# A nanobody against a Schistosoma haematobium protein-tyrosine-phosphatase

The starting design was a 117-residue nanobody that sat on a largely helical face of the phosphatase, mainly through CDR2. Both chains are numbered sequentially here, without antibody numbering. The structures and the effects on binding all came from computation, not experiment.

Target sequence: MDEIIPGLWLGPMPFAENISVLKRNGIMSILTLDILPLDCNVFKGFNMKFLYLRDEPSQDLLEILEDALSFIDESIKNNSNILVHCAMGVSRSASVVIAYLMRRNHLSYEEAYNIVSTKRSIL

Starting nanobody: QVQLVESGGGLVQAGGSLRLSCAASGITFSDYLMAWYRQDPGKQRALVARILFDFFIDYDDSVKGRFTISRDNAKNTVHLQMNSLKPEDTAVYYCNAKSLFKSVEYWGQGTQVTVSS

Modelled complex:
Amino acid sequence: MDEIIPGLWLGPMPFAENISVLKRNGIMSILTLDILPLDCNVFKGFNMKFLYLRDEPSQDLLEILEDALSFIDESIKNNSNILVHCAMGVSRSASVVIAYLMRRNHLSYEEAYNIVSTKRSIL
Amino acid sequence: QVQLVESGGGLVQAGGSLRLSCAASGITFSDYLMAWYRQDPGKQRALVARILFDFFIDYDDSVKGRFTISRDNAKNTVHLQMNSLKPEDTAVYYCNAKSLFKSVEYWGQGTQVTVSS
């Protein structure tokens, strides 16, 4: 997992062995963009948000994006570092982080994409 | 003034291919979720494919593996490569743009695709 900007992390699905690394990096919030949430018993004490997102054309992708960006904003305002993740695959979590940078840092898509791709080589 | 202009429709035999193009003007193209919809006679428009940025892609199940959506942000274009066409793909195809940050949506005029047996 990689810190994209101060306090905003992008990475794969965390497991129980990752909890010490998350806490060491000050990550107290987790945003999950997936078909299944994280196990709340494993990740006790984290401020978690689950947004159900699969390859379904009926889903309101823009509403899901708005909910994601609001959660990132709230976490950062409360001085909680945040991990944004999905399962294996890059598009869902990376798209949310790119959109967040564009909206909050007033970056162009190209600028936001370059920041993310420089920090996370799997783009 | 915002415009979405579709091209590339026409008549093709079953098993054939077409490539639809949509040229966008008057918008900051990369700020938009781009999509292709189609309308069968007597039905509502249905999503065929959508693309966010150039890598977050969704397809309707009926076209997966046959159609490919792509976009070129430098040229302000979105494309639909339609392979292995079937008579049930016959429809008017519409380009759609939805803003990521504003409550605005734009439609093209549509292009007819007709697949003969």

The binder's F53 and F55 lay against target S95, I98 and their neighbours, while its F56 reached target L53, L61 and R92. On one side, binder R50 hydrogen-bonded to the backbone of target E56 and Q59. On the other, binder F101 in CDR3 rested on target M102 and R103. Each round modified the best design so far, called the parent.

## CDR2 and the neighbouring CDR1

Round 1 replaced R with M at position 50 and F with V at position 53. One would expect this variant to bind far more weakly than the parent. It had no reliable pose. Methionine could not make R50's hydrogen bonds, and valine offered much less surface than the ring that had covered target S95, I98, A99, M102 and Y109. Either loss could have mattered.

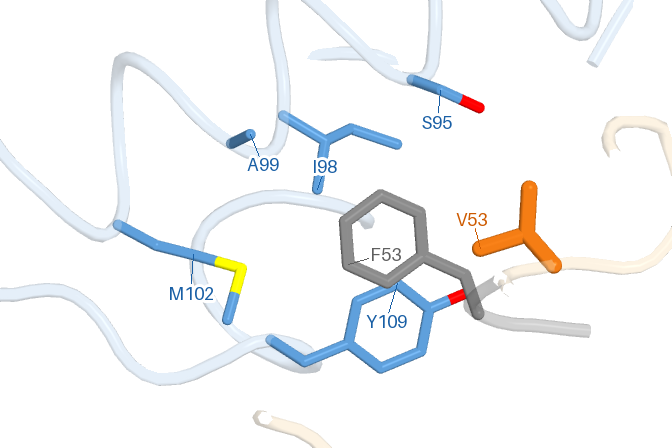
F to V at position 53, laid onto the parent's pose by target I98, M102 and Y109, with the old side chain gray, the new one orange and target residues blue. The close-ups each come from a single predicted structure, whose polar contacts are dashed; only those that persist from model to model count as bonds in the text.

Round 2 changed L to P at position 33 and R to H at position 50. Taken together, these appeared to disfavor predicted binding heavily, and no dependable pose emerged. L33 had touched target L61 and L62. Proline may have distorted CDR1, while histidine lacked arginine's reach toward the target backbone.

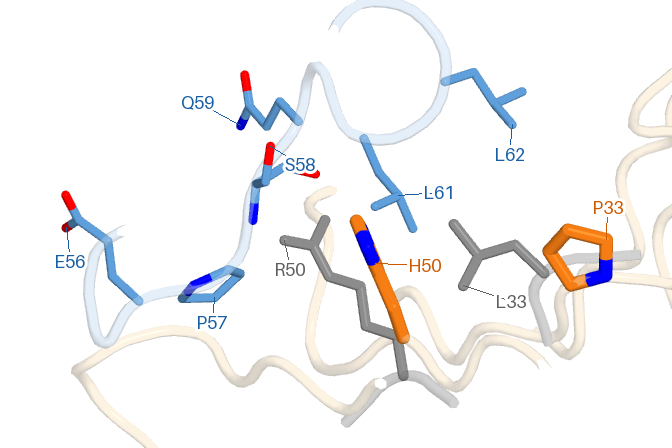
R to H at position 50 and L to P at position 33, with target E56 to Q59, L61 and L62.

Round 3 changed S to T at position 30 and D to E at position 54. So here was the deal: predicted binding improved, and this became the parent. Both positions kept their contacts with target Y109, packing at 30 and a hydrogen bond at 54. Elsewhere, binder F56 gained target S95, and binder K64 formed a salt bridge with target D55. The slightly larger side chains may have let the nanobody settle better.

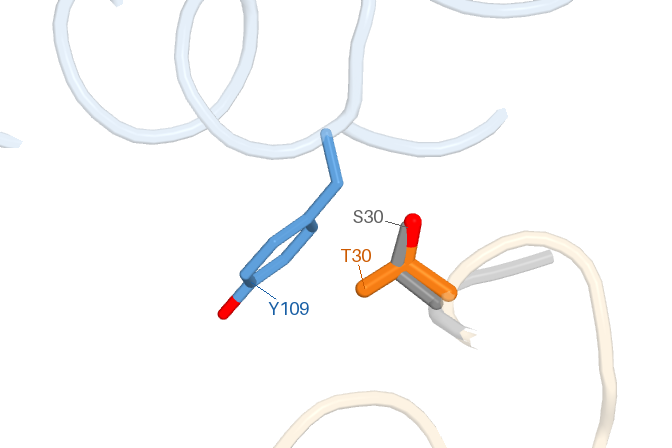
S to T at position 30, beside target Y109.

## Around the target's E56 to L62 stretch

Round 4 changed R to S at position 50 and S to R at position 103. One would expect tighter binding than the parent's, and both replacements were carried forward. Serine traded arginine's backbone hydrogen bonds for one to target S58, and the pose shifted. Binder L33 left target L61 for S58 and Q59, and framework Y37 hydrogen-bonded to Q59. A short side chain plausibly let this stretch come closer, though the partner replacement, which made no steady contact, may also have contributed.

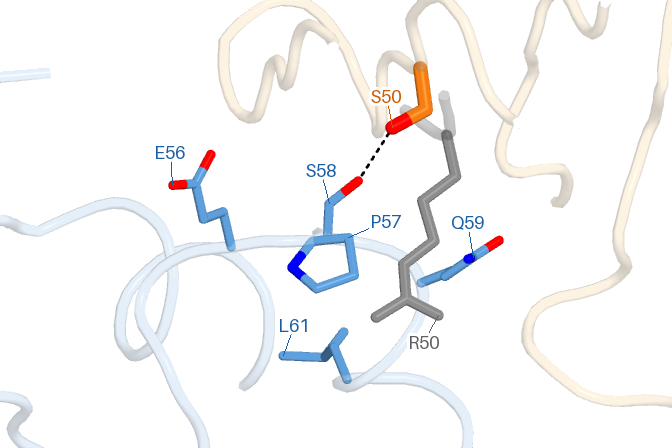
R to S at position 50, with target E56 to Q59 and L61.

Round 5 changed L to F at position 33 and R to E at position 103. As a pair, they appeared strongly unfavorable for computed binding. The ring met target L61 and L62 instead of S58 and Q59, while binder E54, F55 and F56 each lost some packing. Its bulk may have nudged CDR2 out of place. Position 103 stayed clear of the target, so contacts could not explain any effect of the charge reversal.

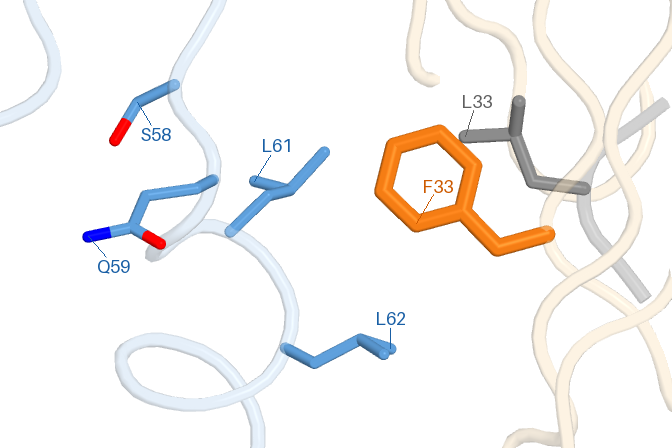
L to F at position 33, with target S58, Q59, L61 and L62.

Round 6 changed D to N at position 58 and F to I at position 101. The upshot was much weaker predicted binding. Binder D58 had hydrogen-bonded to target S58 and its backbone, despite sitting near the like-charged target E56. In the shifted pose, asparagine only grazed target Q59 and L61. Isoleucine kept target M102 but lost L65, A99 and R103, so both ends of the interface seemed to loosen.

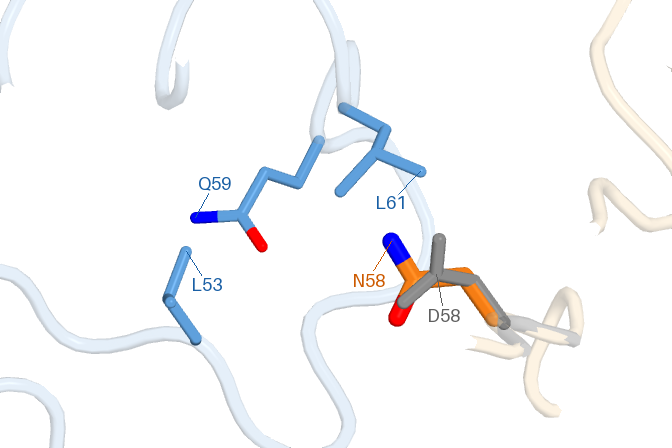
D to N at position 58, with the parent laid onto the new pose near target L53, Q59 and L61.

## The target's helical face and its edges

Round 7 changed F to H at position 55 and L to W at position 100. One would expect a far weaker binder, and no convincing pose was found. F55 had lain across target S91, A94, S95, I98 and Y113, a patch that probably suited a nonpolar ring better than histidine. Tryptophan may also have been too large where L100 had met target L62 and L65.

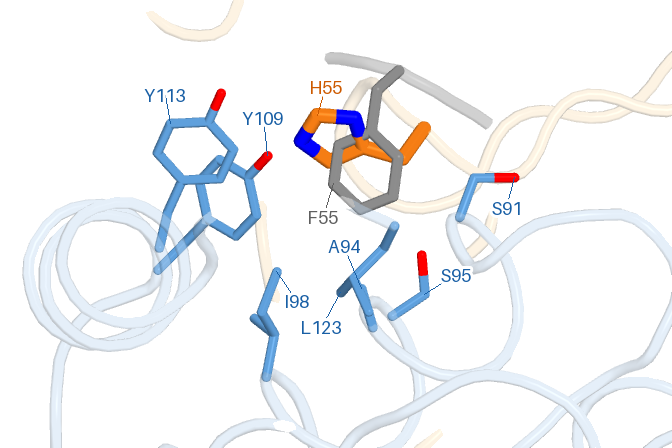
F to H at position 55, with target S91, A94, S95, I98 and Y113.

Round 8 changed F to G at position 53 and F to L at position 56. Together they appeared to hurt predicted binding badly, leaving the pose uncertain. Glycine removed the whole side chain facing target I98 and M102, and leucine took away the flat ring against target S58, S91 and R92.

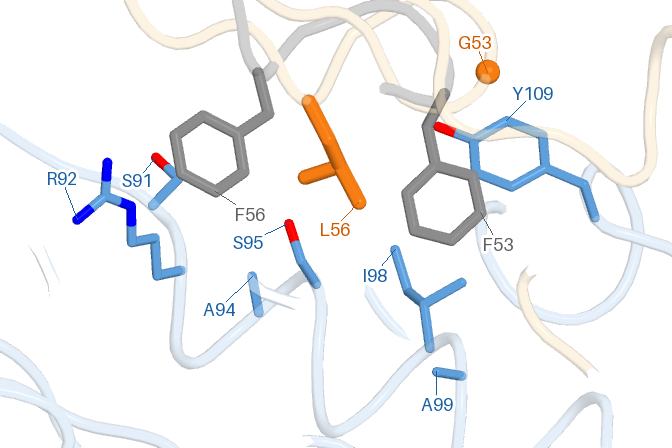
F to L at position 56 and F to G at position 53, with target S91, R92, S95, I98 and Y109.

Round 9 changed S to L at position 50 and D to E at position 58. Here was the deal: it was predicted to bind worse. Glutamate gained a salt bridge with target R92 and kept the backbone hydrogen bond to target S58, but both positions lost their other hydrogen bonds to that serine. Leucine hardly touched the target. The new salt bridge apparently did not make up for the poorer fit.

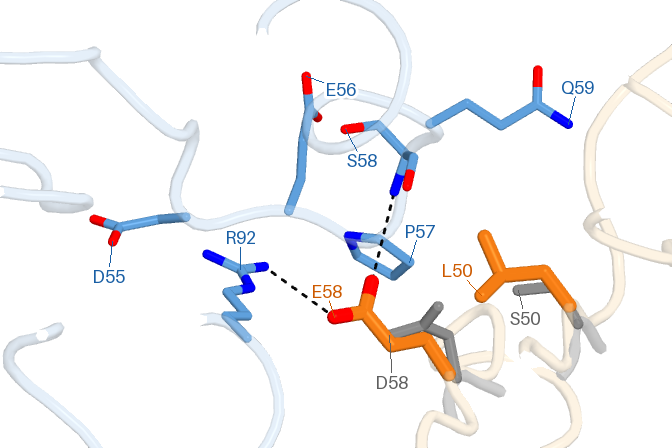
D to E at position 58 and S to L at position 50, with target D55 to Q59 and R92.

Round 10 changed F to H at position 56 and R to V at position 103. One would expect much weaker binding than the parent's. Histidine still packed against target S58 and R92 and added a hydrogen bond to S95, although binder F101 lost target L65. Neither residue at 103 made steady contact, so the contacts poorly explained a drop this large.

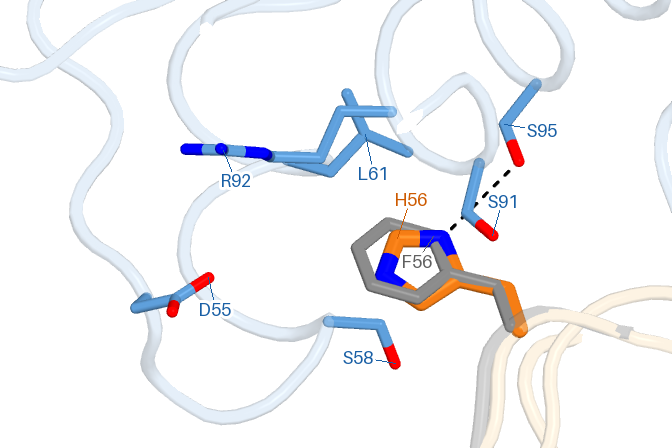
F to H at position 56, with target D55, S58, L61, S91, R92 and S95.

Round 11 changed F to L at position 55 and K to Y at position 98. In combination, they appeared very damaging to modelled binding, with no trustworthy pose. Leucine stayed hydrophobic but may have covered too little between target S91 and Y113. Tyrosine put a rigid ring where flexible K98 had hydrogen-bonded to target Q59 and touched L62.

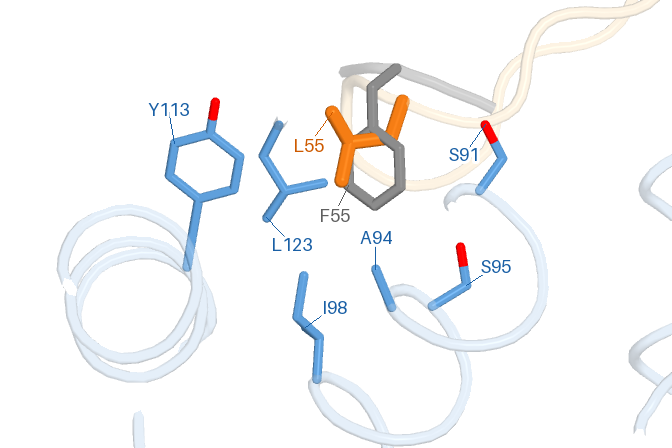
F to L at position 55, laid onto the parent's pose by target S91, A94, S95, I98 and Y113.

Round 12 changed F to G at position 53 and E to D at position 54. The short version was far weaker predicted binding and no settled pose. Aspartate had already hydrogen-bonded to target Y109 in the starting design, so the missing ring was the likelier cause.

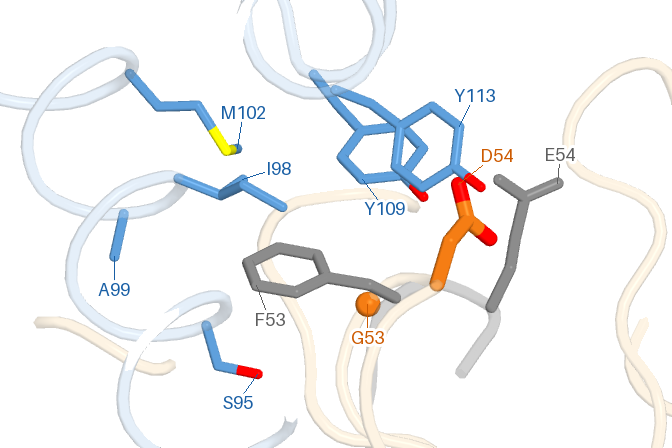
F to G at position 53 and E to D at position 54, laid onto the parent's pose by target I98, M102 and Y109.

## The polar pocket and the CDR3 side

Round 13 changed S to G at position 50 and F to H at position 56. One would expect tighter binding, and this variant became the parent. Histidine kept the packing on target S58, S91 and R92 while hydrogen-bonding to S95 and the backbone of D55. Glycine only brushed target S58. The same histidine had fared badly in round 10, so context mattered: glycine may have made room, or keeping binder R103 may have helped.

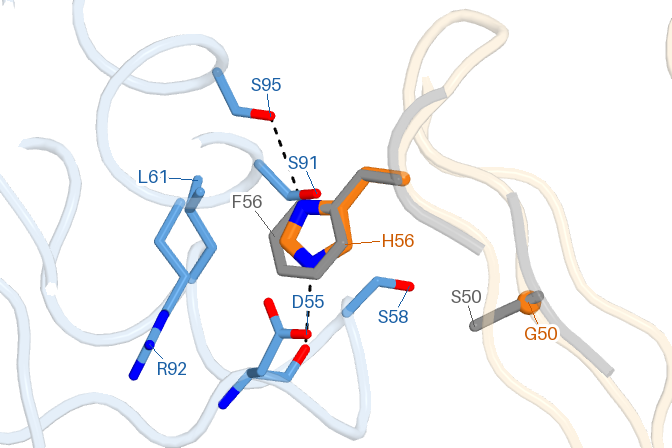
F to H at position 56 and S to G at position 50, with target D55, S58, S91, R92 and S95.

Round 14 changed L to V at position 52 and S to E at position 99. Taken together, they appeared to disfavor predicted binding. Valine still packed on target L61, and glutamate, like serine, scarcely reached target L62. Binder L100 lost target L65 while L33 and F53 gained contacts, so the cause remained unclear.

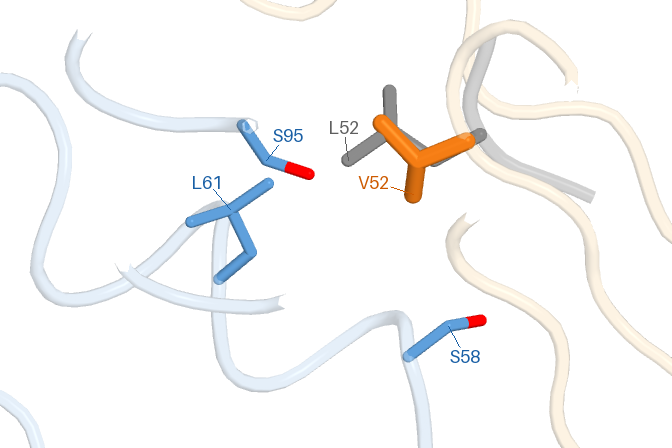
L to V at position 52, with target S58, L61 and S95.

Round 15 changed K to R at position 98 and F to A at position 101. So here was the deal: predicted binding fell sharply, and the pose was unresolved. Arginine preserved the charge near target Q59, but alanine could not span target L65, A99, M102 and R103. As in round 6, lost packing at 101 was a reasonable suspect.

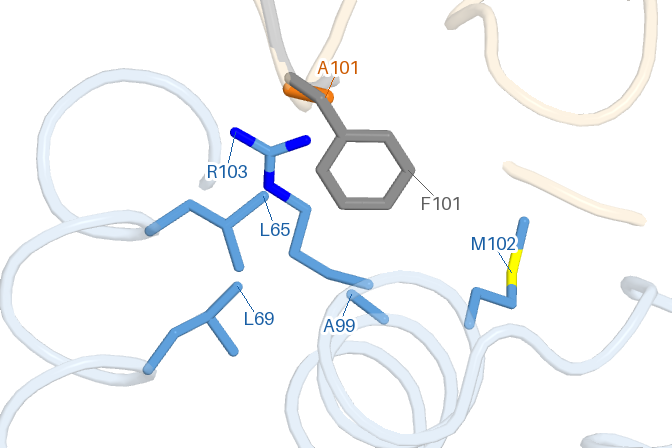
F to A at position 101, laid onto the parent's pose by target L65, L69, A99, M102 and R103.

## CDR2 against target I98 and Y109

Round 16 changed F to G at position 53 and E to G at position 54. One would expect far weaker binding than the parent's, and no reliable pose appeared. The pair removed both the ring's packing and the hydrogen bond to target Y109, and adjacent glycines probably made the loop floppier.

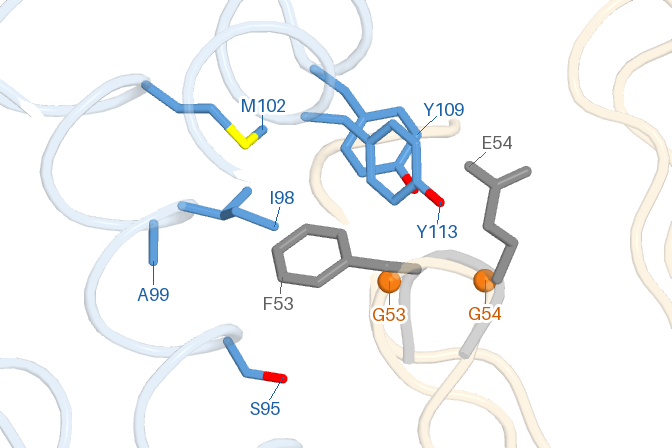
F to G at position 53 and E to G at position 54, laid onto the parent's pose by target I98, M102 and Y109.

Round 17 changed F to I at position 53 and H to S at position 56. Jointly, they appeared to weaken predicted binding greatly, again without a credible pose. Branched isoleucine may have fitted poorly over target I98 and M102, and serine was probably too short to bridge target D55 and S95.

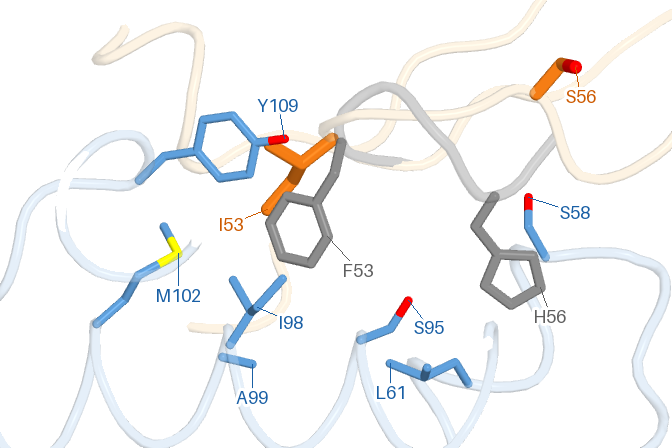
F to I at position 53 and H to S at position 56, laid onto the parent's pose by target S58, S95, I98 and M102.

## What the target wants from a binder

The best design came from round 13. It carried T30, G50, E54, H56 and R103, had a confidently modelled interface, and was predicted to bind far better than the start.

Final nanobody: QVQLVESGGGLVQAGGSLRLSCAASGITFTDYLMAWYRQDPGKQRALVAGILFEFHIDYDDSVKGRFTISRDNAKNTVHLQMNSLKPEDTAVYYCNAKSLFKRVEYWGQGTQVTVSS

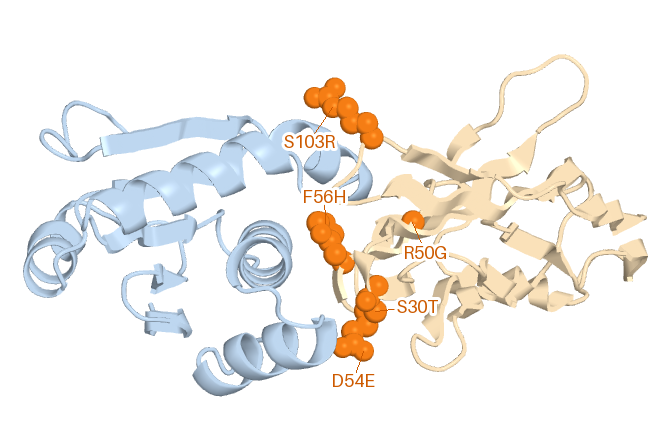
The final complex, with the target pale blue, the binder pale orange and side chains that differ from the start as orange spheres.

The predictions favored phenylalanine at binder positions 53, 55 and 101, covering the helical surface around target I98, M102, Y113 and L65. Every variant that replaced one of these rings fared far worse, although each carried a second replacement. Binder L52 and L100 added nonpolar packing on target L61 and L65.

Around that core, the predictions favored well-placed polar groups on the binder: E54 for target Y109, D58 for target S58, and Y37 and K98 for target Q59. Position 50 did best when small, and histidine suited position 56 when accompanied by G50 and R103.

The predictions argued against shrinking the phenylalanines at 53, 55 and 101, adding bulk at 33, 50 or 100, or giving up the hydrogen bonds to target S58 for a salt bridge. They also cautioned against replacing binder R103, although no contact explained why.